User: This site mixes exposed hydrophobic side chains with arginines, glutamines and glutamates, so a binder has to cover greasy surface while satisfying the polar groups beside it. How does an antibody Fv manage that on this WYL domain-containing protein from Paenibacillus?

Target: MERYIGHIIEVIYLDIDNKTKQRRIEVLMVENGLVKAFCHQRQALRMIRIENILAVKQVSVSSRVS

Starting Fv: VH: QVQLVQSGAEVKKPGSSVKVSCKASGYTSGSNAISWVRQAPGQGLEYLGYIIPLVDYTNYNEKFKGRVTITADKSTSTAYMELSSLRSEDTAVYYCARIIEDEKLDTETEVWGQGTMVTVSS VL: DVVMTQSPLSLPVTLGQPASISCRSSQSLETGNGEIDLNWFQQRPGQSPRRLIYKNSERDSGVPDRFSGSGSGTDFTLKISRVEAEDVGVYYCMQHIGSQGTFGQGTKLEIK

Here is the predicted structure of the unmutated complex.
């Protein structure tokens, strides 16, 4: 997950209700098994546990240098 | 209801700096970004950048070549945008904006400040 | 950056008639979960911008149902079913698919 810091990716993960979610997010930080992710569409920070991440589907746009 | 109240209009000389404040009244979450947007007279809207108060993370529009600094003071629910090395082209109304989420209703709204006119004249 | 192009730039409309504003993006605004990252804003004369539509089709809180958004891919439309006097202003489309949000040039709606 650290390799995605500063990148916009599509993640598939389990939410707190064990429902599968797919979200486009920018990875800001990865700490203590937790991904701090920013959803540009909602302009909101999200906290995603690494153990709940099922897949990373796509890296389509870099947030900083592209 | 959340309102964003900005500091008053300013007249500045070229080469100086301006710092505009944006204070939230009512409940806000540090997880939602505070964005800054400007509008030159008779022109469209242009993003400057944003801050995520909870984690003190900022992102800036590259166009401003490091002239913009965005900060937040969580204790006063106030964000600040500072623009340095002012030019006449920086004459604009500066707005702050923020999304307020209602997780129970799965709804959101975007709240804008009233705008701050900054005039840069020689 | 994603370029947003609006048409028309000036839109005179008769009171009570429908209005339609187009926006085209330089790349797809669709995400992998099928959501569309397209927003519409209204700016009345002398006022701050106001978000009308997010996710292409969702109205912001308190926005009248005469405003609707549609489209997909790179082509989007804001419709006003019956124009009222308070609808005068400039309308902008906007995206956040990348790290930098960008706005269209605006469409000035006037009552003729």
């Amino acid at each position: 997950m650290e390799r995605y810091i500063g990148h916009i990716i599509e993640v598939i993960y389990l939410d707190i209700d064990n429902k599968t979610k797919q979200r486009r997010i920018e990875v800001l930080m990865v700490e203590n098994g937790l991904v701090k992710a920013f959803c540009h569409q909602r302009q909101a920070l999200r906290m995603i546990r690494i153990e709940n991440i099922l897949a990373v589907k796509q890296v389509s746009v870099s947030s900083r240098v592209s | 209801q959340v309102q964003l109240v900005q500091s008053g209009a300013e007249v500045k000389k070229p080469g100086s700096s301006v710092k505009v404040s944006c204070k939230a009244s009512g409940y806000t979450s540090g997880s939602n970004a505070i964005s800054w947007v400007r509008q030159a007279p008779g022109q469209g809207l242009e993003y400057l950048g944003y801050i995520i108060p909870l984690v003190d993370y900022t992102n800036y529009n590259e166009k401003f070549k490091g002239r913009v600094t965005i900060t937040a003071d969580k204790s006063t629910s106030t964000a600040y945008m500072e623009l340095s090395s002012l030019r006449s082209e920086d004459t604009a109304v500066y707005y702050c904006a923020r999304i307020i989420e209602d997780e129970k209703l799965d709804t959101e709204t975007e709240v804008w400040g009233q705008g701050t006119m900054v005039t840069v004249s020689s | 950056d994603v370029v947003m192009t609006q048409s028309p730039l000036s839109l005179p409309v008769t009171l009570g008639q429908p209005a339609s504003i187009s926006c085209r993006s330089s790349q797809s605004l669709e995400t992998g979960n099928g959501e569309i990252d397209l927003n519409w804003f209204q700016q009345r004369p002398g006022q701050s911008p106001r978000r009308l539509i997010y996710k292409n089709s969702e109205r912001d809180s308190g926005v009248p149902d005469r405003f609707s958004g549609s489209g997909s891919g790179t082509d989007f439309t804001l419709k006003i079913s019956r124009v009222e006097a308070e609808d005068v202003g400039v309308y902008y489309c906007m995206q956040h698919i990348g790290s930098q949000g960008t706005f269209g040039q605006g469409t000035k709606l006037e009552i003729k």

Reply: Comparing mutants offers clues. Nothing here comes from an assay: all structures and binding effects are a model's predictions. HC and LC mark the antibody's heavy and light chains, numbered sequentially rather than by an antibody scheme. Each mutant is built on and compared with the baseline, the best design so far.

User: Is there any binding penalty from HC asparagine 32 to leucine?

Reply: Yes, a large predicted penalty. HC Asn32, in CDR-H1, only grazes target Arg42, Gln43 and Ala44, yet with leucine the antibody has no reliable placement. Such light contacts don't explain the loss. The baseline stays.

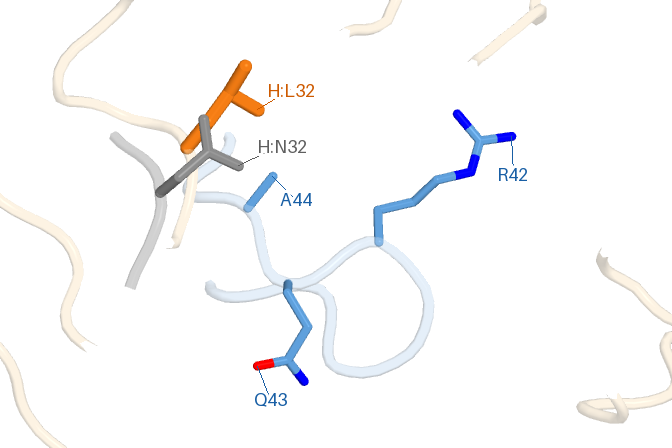
HC asparagine 32 to leucine beside target Arg42, Gln43 and Ala44, with the old side chain gray, the new one orange and target residues blue. The close-ups each come from a single predicted structure, whose polar contacts are dashed; a bond that most other predictions lack is treated as absent in the text.

User: With HC serine 35 to aspartate, HC tyrosine 50 to phenylalanine and LC serine 99 to glycine, is binding tightened or loosened?

Reply: Loosened, by the look of the prediction, so the edits are dropped. In the baseline, HC Ser35 hydrogen-bonds to target Gln43, HC Tyr50 lies against target Phe38 and His40, and LC Ser99 makes only glancing contact. The mutant's geometry is uncertain. Burying a charge beside target Gln43 could be costly, but that edit isn't isolated.

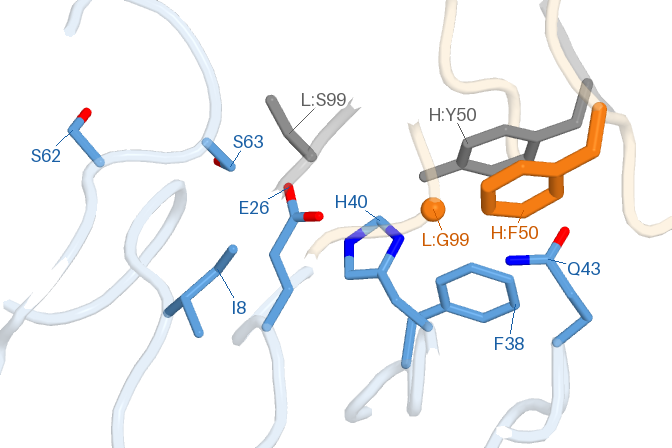
LC serine 99 to glycine and HC tyrosine 50 to phenylalanine, overlaid on the baseline pose near target Phe38, His40, Ser62 and Ser63.

User: Would HC tyrosine 57 to asparagine help or hurt the interaction?

Reply: It is predicted to help, and it joins the baseline. Either side chain at this CDR-H2 position rests against target Leu28 and hydrogen-bonds to target Arg64, so the contacts don't explain the gain. Perhaps the small amide does the same job with less bulk to accommodate.

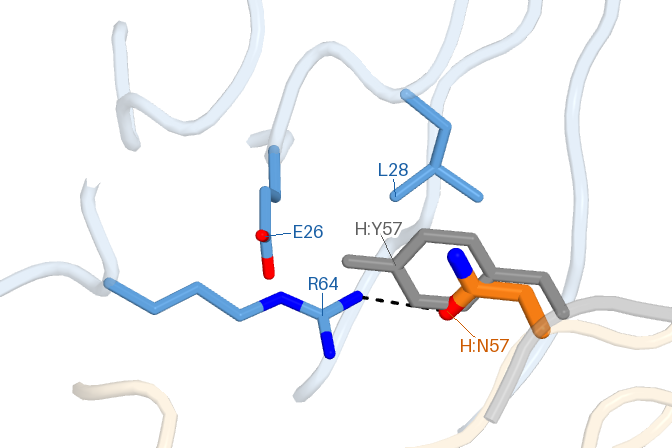
HC tyrosine 57 to asparagine near target Glu26, Leu28 and Arg64.

User: Should I prioritize a mutant with HC serine 31 to leucine, HC glutamate 101 to tyrosine and LC aspartate 37 to asparagine?

Reply: No, set it aside; predicted binding falls sharply. HC Ser31 shares a backbone hydrogen bond with target Leu45, HC Glu101 forms a salt bridge with target Arg46, and LC Asp37 contacts target Gln41. No dependable complex emerges afterward. Removing acids from a surface facing arginines is a plausible cause.

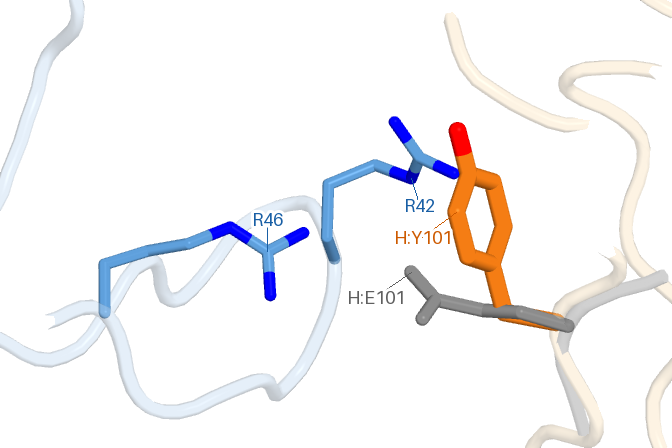
HC glutamate 101 to tyrosine, overlaid on the baseline pose near target Arg42 and Arg46.

User: Up, down or flat: binding after LC lysine 55 to alanine?

Reply: Far down in the prediction, so lysine stays. LC Lys55, in CDR-L2, presses against target Arg42 despite their like charges. Alanine should relieve the repulsion, yet it leaves the binding mode unresolved. The long side chain's packing may matter more than its charge.

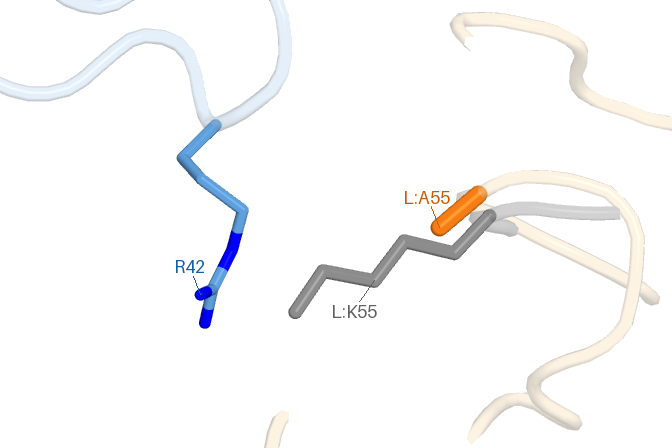
LC lysine 55 to alanine, overlaid on the baseline pose near target Arg42.

User: True or false: LC asparagine 33 to histidine, LC lysine 55 to tyrosine and LC glycine 98 to leucine together favor binding.

Reply: False; they are expected to disfavor it strongly, and the baseline holds. LC Asn33 nestles against target Gln22 and hydrogen-bonds to its backbone, LC Lys55 meets target Arg42, and LC Gly98 skims target Ile8 and His40. The bulkier replacements may crowd the interface, though there is no trustworthy structure to show it.

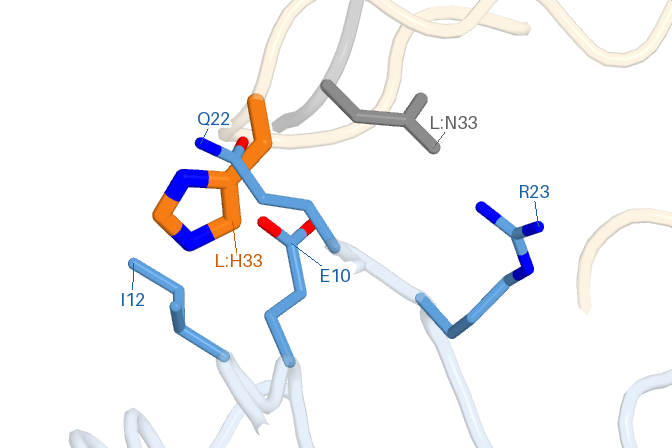
LC asparagine 33 to histidine near target Glu10, Ile12, Gln22 and Arg23.

User: Any penalty from HC serine 31 to arginine with HC leucine 54 to arginine?

Reply: None; it's a predicted bonus, and both enter the baseline. HC Arg31 keeps serine's backbone hydrogen bond to target Leu45 and adds packing against that residue. HC Arg54 also settles onto it, where HC Leu54 only brushed it. Arginine's long hydrocarbon stem can cover an exposed leucine while its charge stays in water, although neither edit can be credited alone.

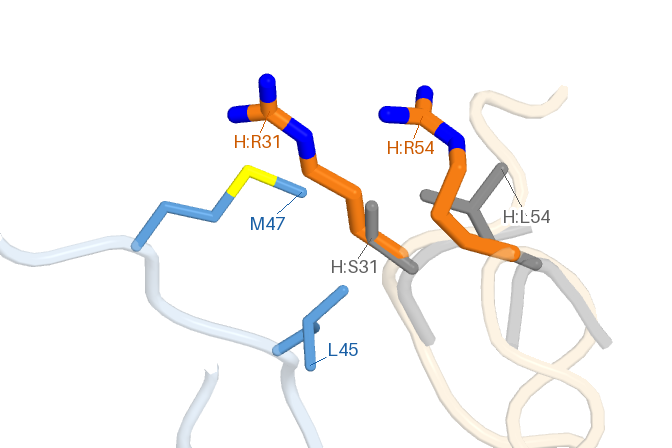
HC serine 31 to arginine and HC leucine 54 to arginine near target Leu45 and Met47.

User: Does HC valine 55 to isoleucine tighten or loosen binding?

Reply: Seemingly neither, as modelled, so valine stays. Both residues lean on target Leu45 from CDR-H2. Elsewhere, HC Glu108 gains packing with target Arg42 and LC Gly32 gains a backbone hydrogen bond to target Gln22, while HC Asn57 loses its packing with target Leu28. These shifts may cancel.

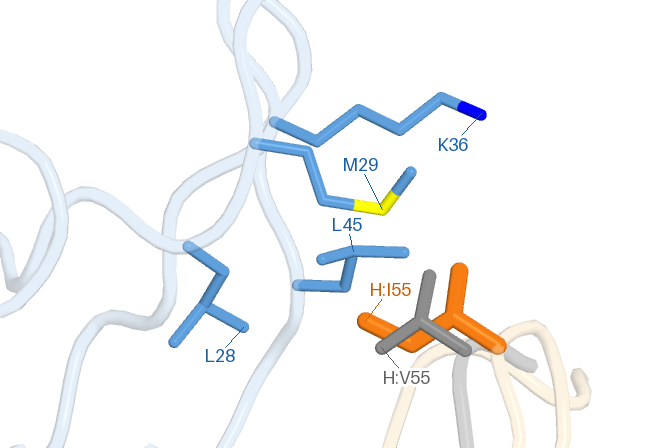
HC valine 55 to isoleucine near target Leu28, Met29, Lys36 and Leu45.

User: Would HC isoleucine 52 to tyrosine, HC asparagine 57 to isoleucine and LC histidine 96 to alanine help or hurt?

Reply: Hurt badly, by the prediction, so none is kept. HC Ile52 sits against target Phe38 and HC Asn57 against target Leu28. LC His96 contacts target Gln43 and makes a backbone hydrogen bond to target Gln41. The mutant finds no convincing fit, perhaps because it crowds one spot and hollows out another.

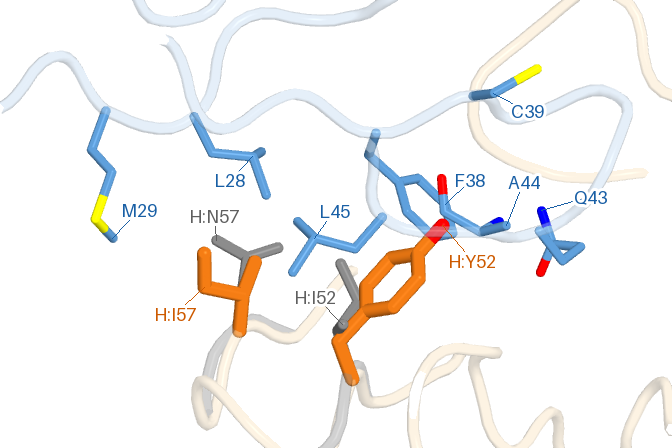
HC isoleucine 52 to tyrosine and HC asparagine 57 to isoleucine, overlaid on the baseline pose near target Leu28, Phe38 and Leu45.

User: Should I prioritize HC arginine 31 to lysine with LC glycine 32 to aspartate and LC glycine 98 to alanine?

Reply: No, keep the baseline; computed binding falls. HC Lys31 retains the backbone bond to target Leu45 but loses arginine's packing. LC Asp32 retains glycine's backbone bond to target Glu10 and gains a salt bridge to target Lys57, but presses its negative charge against that glutamate. LC Ala98, like glycine, just grazes target His40. Lost packing and repulsion may outweigh the new bridge.

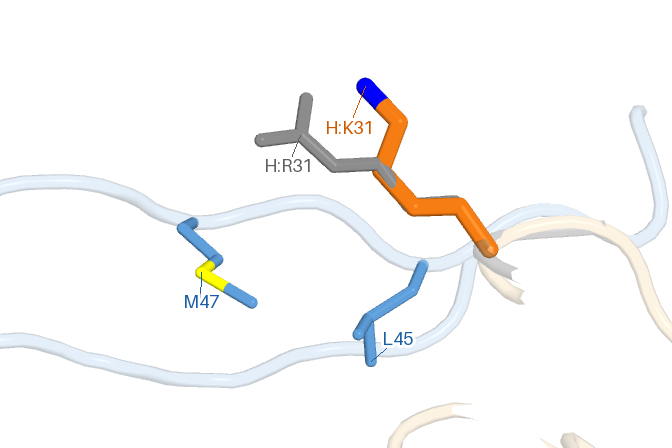
HC arginine 31 to lysine near target Leu45 and Met47.

User: Up, down or flat after HC asparagine 32 to glycine, LC glutamate 35 to arginine and LC serine 99 to glycine?

Reply: Predicted binding is steeply down, and the baseline stands. The original residues touch the target only lightly, and the mutant cannot be placed reliably. LC Glu35 lies near target Arg42, so reversing its charge might cause repulsion, while the glycines might slacken their loops.

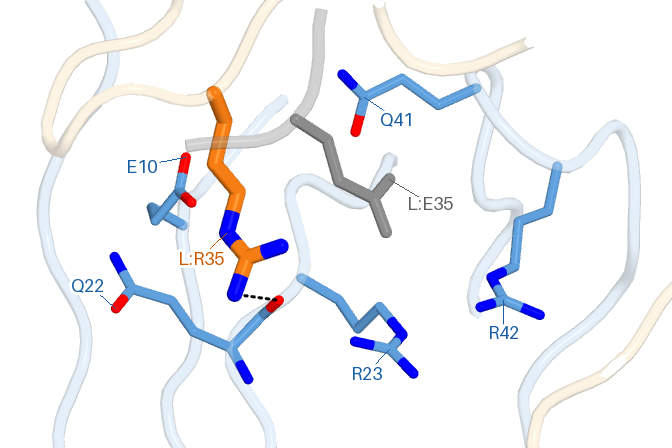
LC glutamate 35 to arginine near target Gln22, Arg23, Gln41 and Arg42.

User: True or false: HC asparagine 32 to histidine, HC threonine 58 to glutamate and HC glutamate 103 to tryptophan favor binding.

Reply: False; they are predicted to disfavor it and aren't kept. HC His32 turns a light touch on target Ala44 into packing, but neighboring HC Arg31 loses its packing against target Leu45. HC Trp103 gives up glutamate's faint contact with target Arg46, and HC position 58 has no steady contact either way. Disturbing CDR-H1 or removing the acid could each contribute.

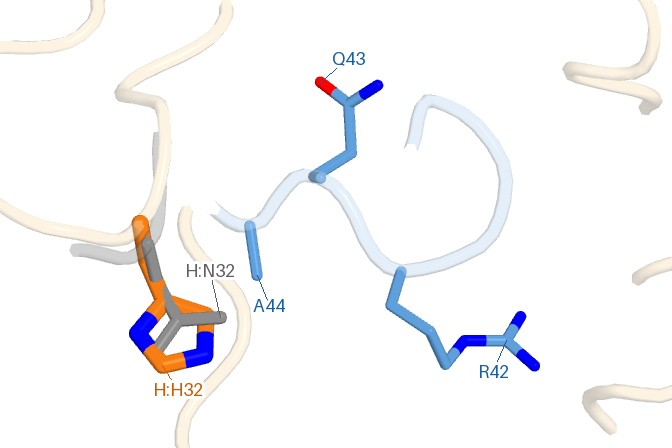
HC asparagine 32 to histidine near target Arg42, Gln43 and Ala44.

User: Any penalty from LC threonine 31 to aspartate?

Reply: Yes, a heavy predicted one, so it is discarded. LC Thr31, in CDR-L1, rests against target Arg24 and Gln41. Aspartate keeps only the arginine contact and sits close to target Glu10, while LC Asn33 loses its hydrogen bond to the backbone of target Gln22. Repulsion between the acids probably unsettles the loop, and new HC contacts with target Arg42, Met47 and Arg64 don't compensate.

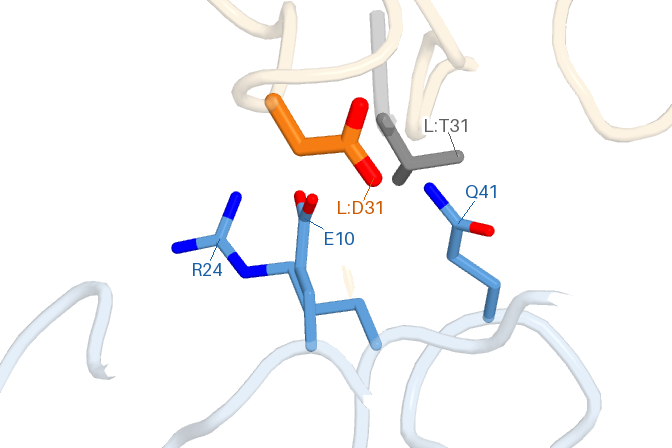
LC threonine 31 to aspartate near target Glu10, Arg24 and Gln41.

User: With HC asparagine 32 to valine, HC tyrosine 50 to tryptophan and HC glutamate 103 to aspartate, is binding tightened or loosened?

Reply: Greatly loosened in the model, leaving the baseline unchanged. HC Tyr50 fits against target Phe38 and His40, whereas the other two residues hardly reach the target. The mutant has no clear binding mode. Tryptophan may be too large, but every mutant replacing HC Asn32 so far also fares worse, so the cause is ambiguous.

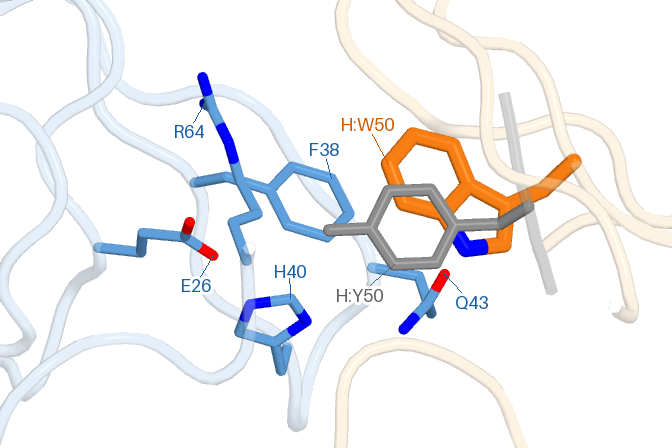
HC tyrosine 50 to tryptophan near target Glu26, Phe38, His40 and Arg64.

User: Would HC isoleucine 52 to tryptophan with LC histidine 96 to serine help or hurt?

Reply: They are expected to hurt severely, and neither carries forward. HC Ile52 covers target Phe38 and LC His96 abuts target Gln43; their replacements' contacts are unresolved. As with tyrosine, a large ring at HC position 52 may not fit, though both mutants also change LC His96.

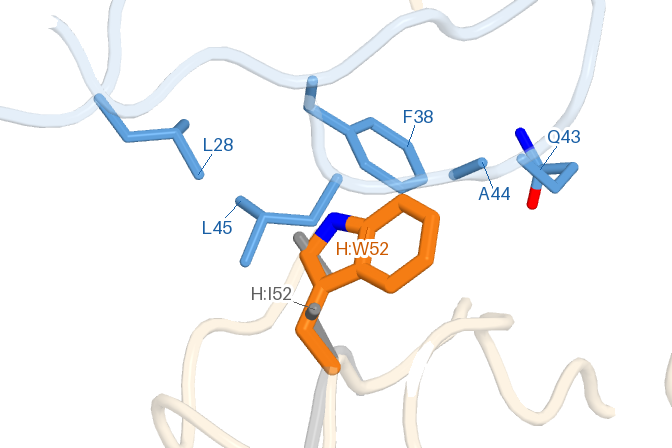
HC isoleucine 52 to tryptophan, overlaid on the baseline pose near target Leu28, Phe38 and Leu45.

User: Should I prioritize HC tyrosine 50 to arginine with LC histidine 96 to proline and LC glycine 98 to alanine?

Reply: No, stay with the baseline; predicted binding falls a long way. HC Arg50 still meets target Phe38 but trades target His40 for a salt bridge with target Glu26. LC Pro96 lies against target His40 and Gln41, losing histidine's backbone bond to the latter and its packing with target Gln43. LC Ala98 gains a backbone hydrogen bond to target His40, and target Gln41 gains other LC contacts. The gains make the loss hard to explain, though proline may distort CDR-L3.

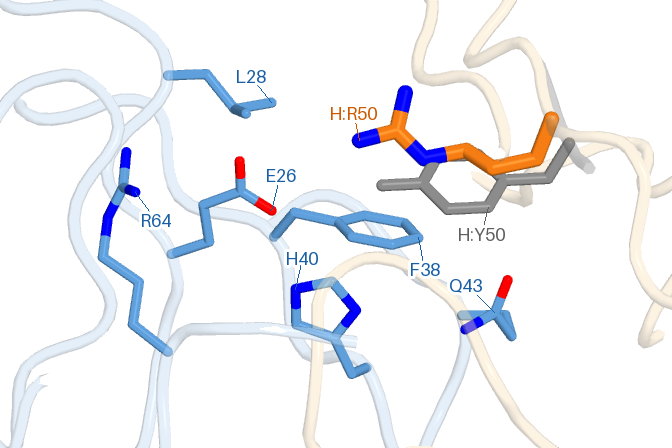
HC tyrosine 50 to arginine near target Glu26, Phe38 and His40.

User: Up, down or flat after HC arginine 54 to leucine, LC threonine 31 to leucine and LC histidine 96 to asparagine?

Reply: Up, as predicted by the model, and this becomes the baseline. LC Asn96 keeps the backbone bond to target Gln41, shifts its packing from target Gln43 to His40, and hydrogen-bonds to that histidine's backbone. LC Leu31 preserves threonine's contacts with target Arg24 and Gln41 without adding charge. The restored HC Leu54 only brushes target Leu45 and Met47. Elsewhere, LC Ser99 engages target Ser62 and Ser63, and HC Asn57 regains its hydrogen bond to target Arg64. CDR-L3 may be better seated, but no edit is isolated.

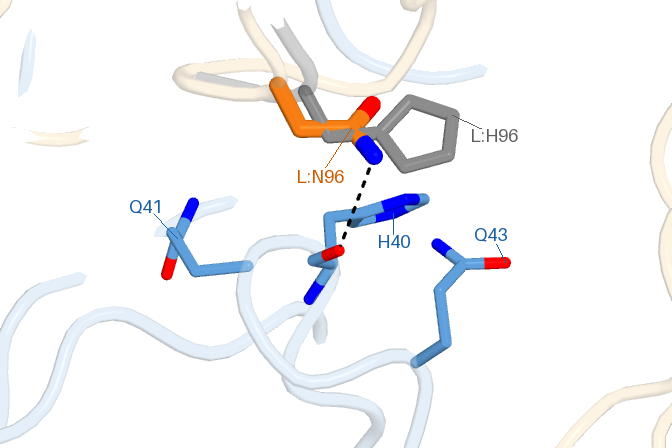
LC histidine 96 to asparagine near target His40, Gln41 and Gln43.

User: Which design is best overall?

Reply: That one, with a confidently modelled interface and far better predicted binding than the start. It carries HC serine 31 to arginine, HC tyrosine 57 to asparagine, LC threonine 31 to leucine and LC histidine 96 to asparagine.

Final Fv: VH: QVQLVQSGAEVKKPGSSVKVSCKASGYTSGRNAISWVRQAPGQGLEYLGYIIPLVDNTNYNEKFKGRVTITADKSTSTAYMELSSLRSEDTAVYYCARIIEDEKLDTETEVWGQGTMVTVSS VL: DVVMTQSPLSLPVTLGQPASISCRSSQSLELGNGEIDLNWFQQRPGQSPRRLIYKNSERDSGVPDRFSGSGSGTDFTLKISRVEAEDVGVYYCMQNIGSQGTFGQGTKLEIK

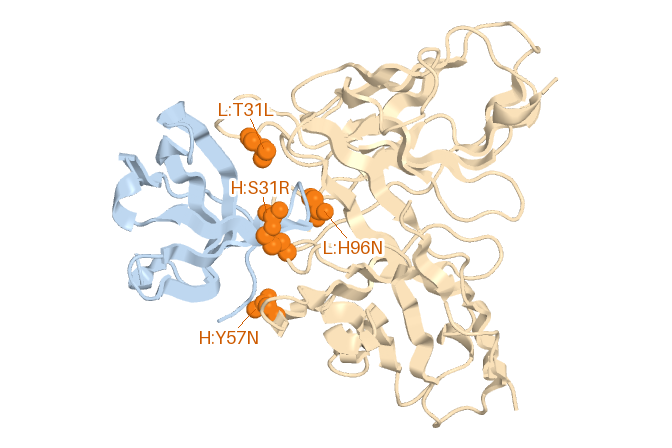
The final complex, with the target pale blue, the binder pale orange and side chains that differ from the start as orange spheres.

User: So what does this target want from a binder?

Reply: The predictions favor a close fit along target Phe38 to Arg46. HC Ala33, Tyr50 and Ile52 cover target Phe38, the backbones of HC Arg31 and Ala33 pair with target Leu45 and Gln43, and the long HC Arg31 side chain suits that leucine. Small polar residues supply hydrogen bonds: HC Ser35 to target Gln43, HC Asn57 to target Arg64, LC Asn33 to target Gln22 and LC Asn96 to target His40. The acids HC Glu101 and Glu108 answer target Arg46 and Arg42.

They also favor keeping HC Asn32 and LC Lys55, however dispensable they look, and an uncharged residue over aspartate at LC position 31, near target Glu10. Less certainly, since the edits come in groups, they favor avoiding large rings at HC position 52, replacements for HC Tyr50, and the loss of acids facing the target's arginines.